Scientist: The target is an HTH arsR-type domain-containing protein from the Patescibacteria group, possibly a single domain of it.

Target: MLMLKRCGVKIVDFMMTMGKFDRKDVESILDVSPATAKRLIQSLIKTRLIKQERMGSKDIFYMLNI

Starting minibinder: MDKEIEKLLYETKKLIVDGASQDTVEEKQAELNDLVLELLKKGEISSEETRKILNGQVFFTAILLEVDSKEKKEEYTSEVLEYVFN

Predicted complex (target, then binder):
């Protein structure tokens, strides 16, 4: 958890700057496995922090649930 | 900071540390997220405060999913609140 204090980029800051993110962004920013990133995203959707955006069958992105 | 936001943050930490079920913690997290995002839409809290609170929620979720020991949950959730409040 020293990562919390040393991480220069936070996931929500990234979302507010970029407008949207995908699972690879979560993996990179938080330095977690693909499996953990998937579980994290599913929980963030369930808690209504983020929502899923779809653009066709292959383009899935997430953004703040505004 | 809004007093209800502060209350919900401490309740979420307590649930995580006390080993409440994932569903129970997530229900509290959802209450807090709903409030924060509503206040942001109304312009009643700043973007900066929102970023800190919601990043804290992301870190709470990571702790919930990955940390098993009560001692580490207490340590890490305290660090999250330190970040959110400062």

Where is the site?

Colleague: Binder helices 2, 3 and 4 meet target helices and loops, where hydrophobic V12, L40, L44 and L49 are joined by polar D13, S43, K46, T47 and R48. Nothing here has been made or measured; structures and outcomes alike are computed.

Scientist: How does binder mutant E26I, L65K fare against the start? E26 on helix 2 hydrogen-bonds to target S43 and pairs with K46; L65 on helix 3 touches target R39 and L40.

Colleague: It is predicted to fare worse. I26 loses those polar bonds, K65 has no stable partner, and the binder shifts. Either loss could be responsible.

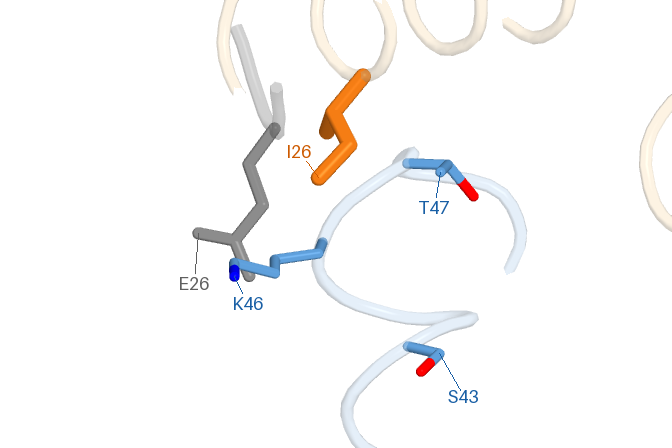
E26I beside target S43, K46 and T47, with the old side chain gray, the new orange and target residues blue. Dashes in these pictures mark polar contacts in a single prediction; the discussion ignores those that don't recur across predictions.

Scientist: Summarise the effect of D34E, F59A and A62L. D34 pairs with target R48, F59 touches target L4 and K10, and A62 grazes target L40.

Colleague: Predicted binding is essentially unaltered, so the start remains the current lead. E34 keeps the salt bridge, A59 meets target C7, and L62 rests on target L40, perhaps offsetting the lost ring.

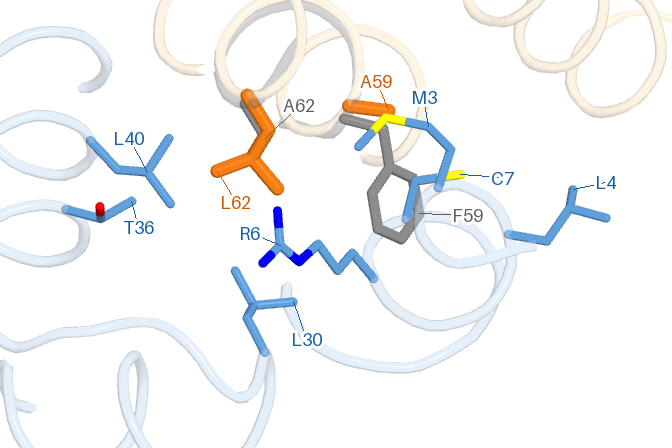
A62L and F59A with target L4, C7 and L40.

Scientist: Would R51K with Q57K compromise the hold? On helix 3, R51 touches target D13 and M16, while Q57 brushes target L49.

Colleague: Unlikely; the predicted hold tightens, making this the current lead. K51 keeps both partners, while K57 hydrogen-bonds to target T47 in place of binder N33, which turns to target R48's backbone. That rearrangement may help.

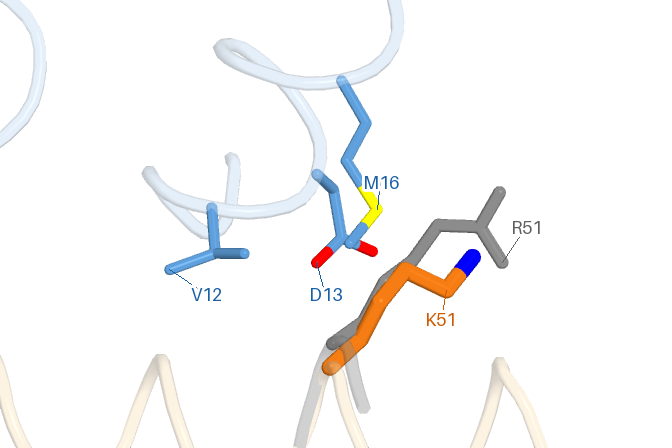
R51K with target V12, D13 and M16.

Scientist: How does A30R with L65Y fare? A30 touches target T47, and L65 target R39 and L40.

Colleague: Far worse, by prediction. Y65 adds target S43, but R30 approaches the likewise positive target R48, and binder D23 and E26 lose their salt bridges to target K46. Poorer charge pairing may contribute.

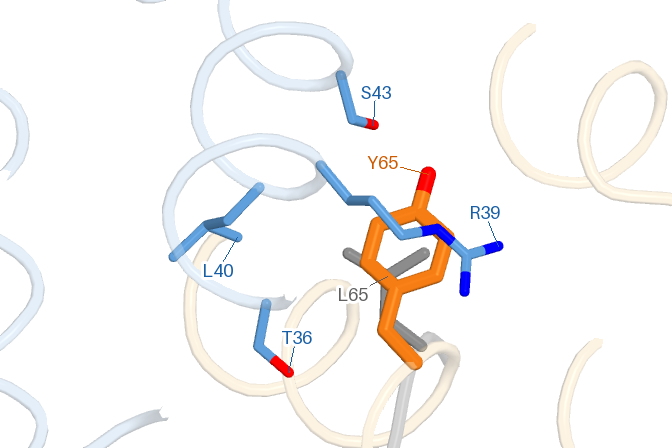
L65Y with target R39, L40 and S43.

Scientist: What follows from K51R and A62I? K51 lies against target D13 and M16; A62 hardly reaches target L40.

Colleague: Little change in computed binding, and the current lead stays. R51 forms a salt bridge with target D13 and I62 contacts target L30 and L40, without evident benefit.

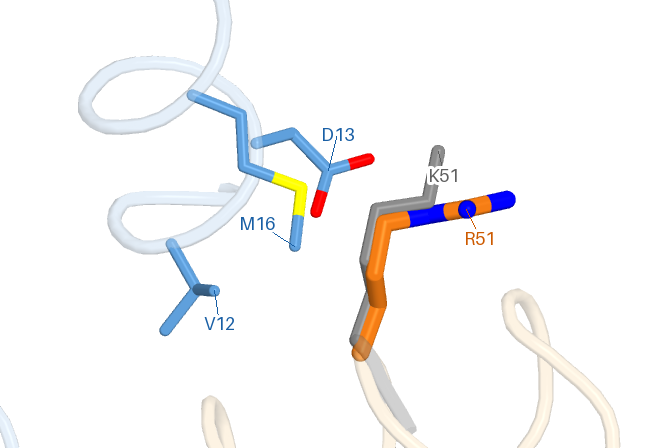
K51R with target V12, D13 and M16.

Scientist: Would L37A, S47K and A62E loosen the hold? L37 skims target N65 and I66, S47 has no regular partner, and A62 grazes target L40.

Colleague: No, it is expected to tighten, and this becomes the current lead. A37 settles against target I66 and K47 reaches target M16, while E62 makes only glancing contact. Binder L54 also gains target I66, so the smaller alanine may permit closer seating.

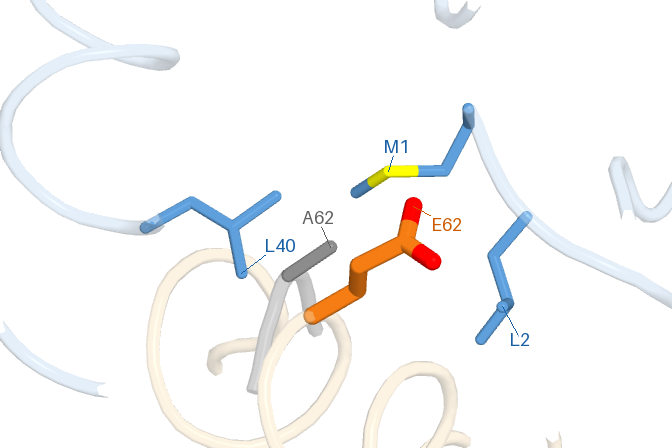
A62E with target M1, L2 and L40.

Scientist: How do A37L, K51R and E62A fare together? A37 touches target I66, K51 touches target M16, and E62 brushes target M1 and L40.

Colleague: Worse in the predictions. R51 pairs with target D13 and A62 meets target M3, but binder N33, L54 and F59 lose their recently gained packing. This suggests that A37, E62 or both are useful.

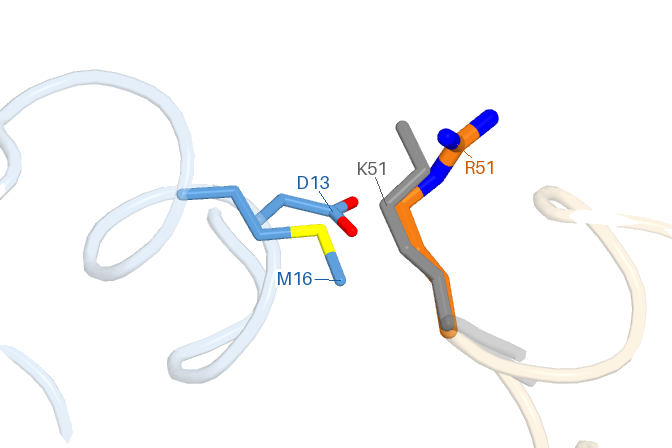
K51R with target D13 and M16.

Scientist: Summarise L40F, N55A and Y76F. Binder L40 grazes target I66; N55 hydrogen-bonds to target D13 and the I11 and V12 backbone; Y76 touches target L2 and M3.

Colleague: Reduced binding is predicted. F40 meets target I66 and F76 target M1, but A55 merely touches target V9. A methyl group cannot replace the amide's hydrogen bonds, which is the likely cost.

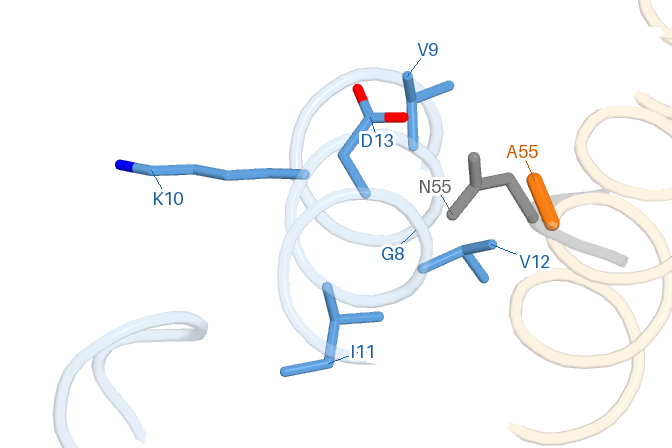
N55A with target V9, I11, V12 and D13.

Scientist: Would E26F with E66I compromise the hold? E26 bonds to target S43 and K46; E66 touches target M1.

Colleague: Yes, severely, as modelled. F26 lies on target K46 and T47 without polar bonds, I66 scarcely reaches target R39, and the binder shifts. As with isoleucine at 26, hydrophobic contact seems a poor substitute for the carboxylate.

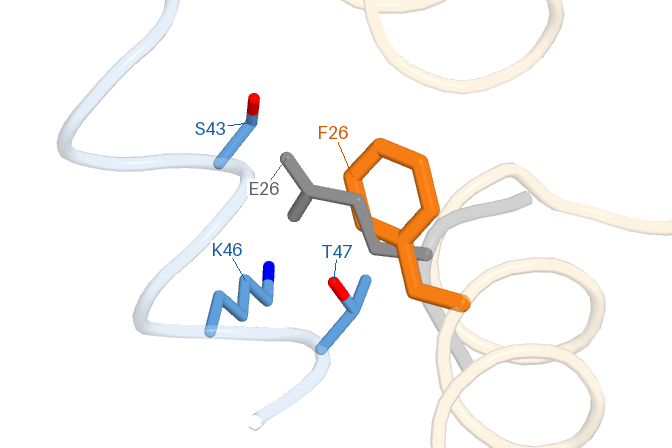
E26F with target S43, K46 and T47.

Scientist: How does the L54V, E75A, V80D mutant fare? L54 sits against target V12, L49 and I66. On helix 4, E75 has no stable target partner and V80 brushes target L4.

Colleague: It is predicted to fare far worse, with no reliable placement from which to read contacts. Shortening L54 may leave a hydrophobic gap, or charged D80 may disturb the binder's fold.

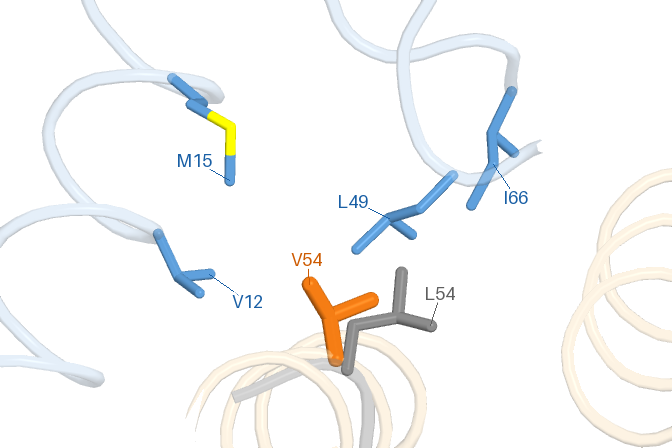
L54V with target V12, L49 and I66.

Scientist: What is the consequence of Q22E with N55M? Q22 skims target R39, while N55 bonds to target I11, V12 and D13.

Colleague: Greatly reduced predicted binding. E22 has no lasting contact, and M55 touches target G8, V9 and V12 without hydrogen bonds. As with alanine, the missing amide probably matters, though salt bridges to target K46 also vanish.

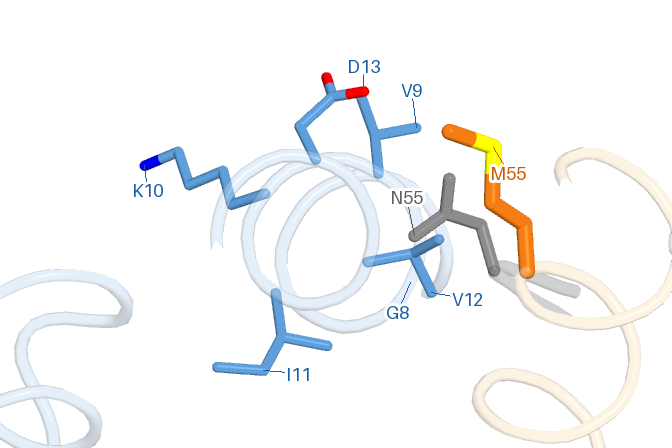
N55M with target G8, V9 and V12.

Scientist: Would E26H, A37P and Y83D weaken the hold? E26 bonds to target S43 and K46, A37 touches target I66, and Y83 target K10.

Colleague: Yes, a large loss is expected. D83 gains a salt bridge to target K10, while H26 keeps the serine bond but loses its own bridge. P37 preserves its contact, yet proline may distort helix 2.

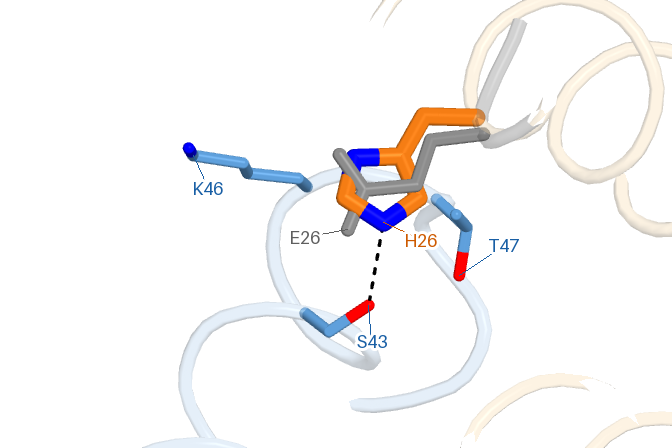
E26H with target S43, K46 and T47.

Scientist: How do D23F, D34G and E66R fare? D23 and D34 pair with target K46 and R48 respectively; E66 touches target M1.

Colleague: Far worse, the predictions say. R66 reaches target V32 and T36, but F23 and G34 disengage. The lost charge pairs probably hurt, and flexible glycine may destabilise the helix.

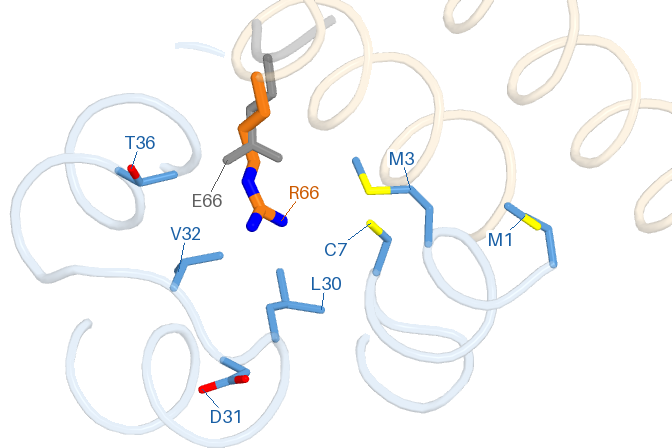
E66R with target M1, V32 and T36.

Scientist: Summarise A30R, F59Y and T61E. A30 touches target T47; F59, target L4, G8 and V9; T61, target L40 and L44.

Colleague: Modelled binding is about unchanged, so the current lead stands. Y59 hydrogen-bonds to target V9's backbone, and E61 to target S43 and T47. These bonds may offset R30's closeness to target R48 and the loss of salt bridges to target K46.

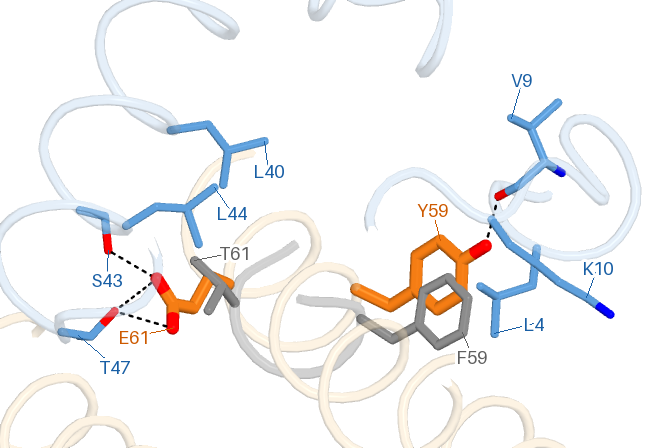
F59Y and T61E with target V9, S43 and T47.

Scientist: Would D23N, T50R and V58F compromise the hold? D23 pairs with target K46, T50 grazes target M16 and I66, and V58 touches target I11 and L44.

Colleague: Yes, the predicted hold is much weaker. N23 trades the salt bridge for a hydrogen bond, R50 bonds to target I66's backbone, and F58 adds target V12, M15 and L49. The contacts do not clearly explain this; perhaps the ring is too bulky.

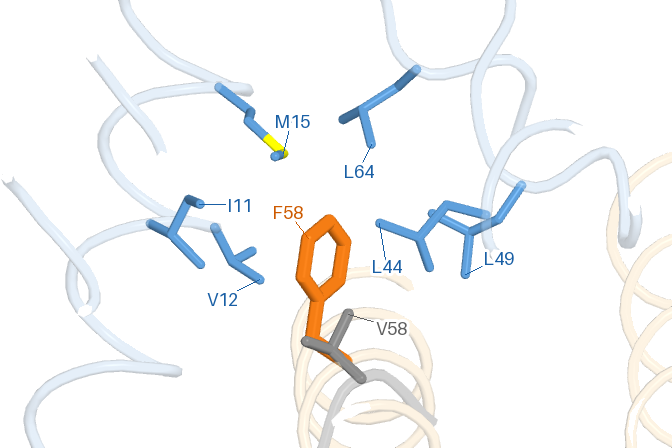
V58F with target I11, M15, L44 and L49.

Scientist: How does the D2N, D23E, K57Q mutant fare? D2, in a loop, has no stable target contact; D23 pairs with target K46; K57 bonds to target T47.

Colleague: It fares better in the predictions and becomes the current lead. N2 and E23 have no steady partners and Q57 only brushes target L49, but binder N33 regains its bonds to target T47. This reverses the earlier rearrangement, so contacts leave the gain unexplained.

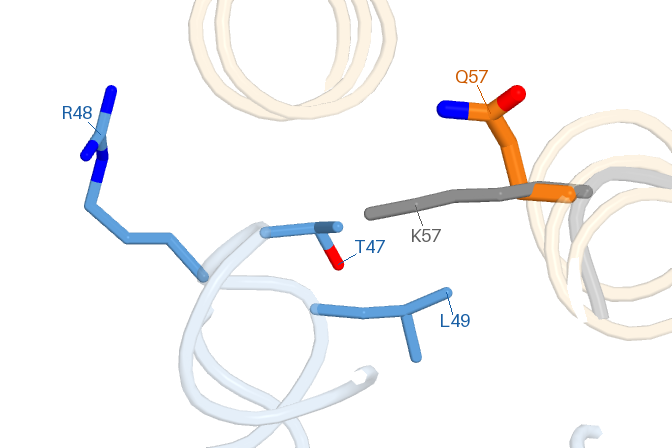
K57Q with target T47, R48 and L49.

Scientist: What follows from A30R, T50R and V58I? A30 touches target T47, T50 skims target I66, and V58 meets target I11 and L44.

Colleague: Reduced binding is expected. R50 bonds to target I66's backbone, I58 adds target M15 and L49, and R30 again nears target R48. Repulsion or crowding could contribute, but neither is isolated.

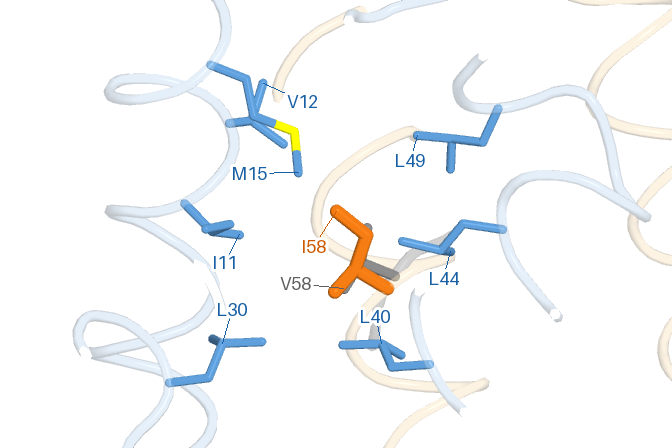
V58I with target I11, M15, L44 and L49.

Scientist: Which design is best overall?

Colleague: The current lead, carrying D2N, D23E, L37A, S47K, R51K and A62E. Its interface is confidently modelled, and it is predicted to bind far better than the start.

Final design: MNKEIEKLLYETKKLIVDGASQETVEEKQAELNDLVAELLKKGEISKEETKKILNGQVFFTEILLEVDSKEKKEEYTSEVLEYVFN

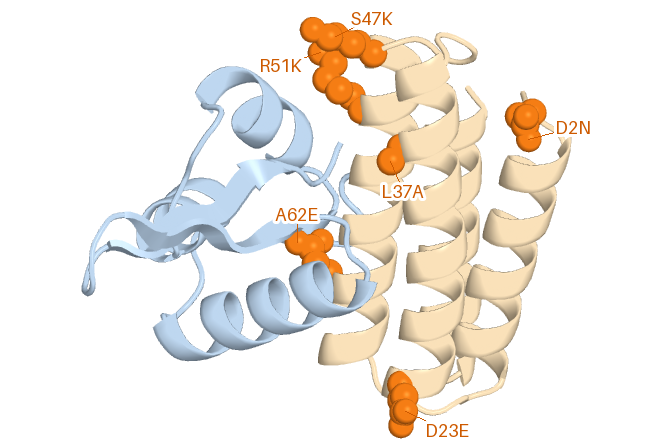
The final complex, target pale blue and binder pale orange, with side chains that differ from the start as orange spheres.

Scientist: What does this target want from a binder?

Colleague: The mutations come in groups, so individual roles are inferred. On helix 3, the predictions favor an amide at 55 for the target's I11 and V12 backbone, with aliphatic L54 and compact V58 against its hydrophobic patch. On helix 2, they favor glutamate at 26 beside target S43 and K46, asparagine at 33 near target T47, an acid at 34 for target R48, and possibly alanine at 37 against target I66.

They disfavor mutants that make 26 or 55 hydrophobic, enlarge 58, or put proline or glycine in helix 2, and no mutant with arginine at 30 improves. Extra contacts alone do not ensure better predicted binding.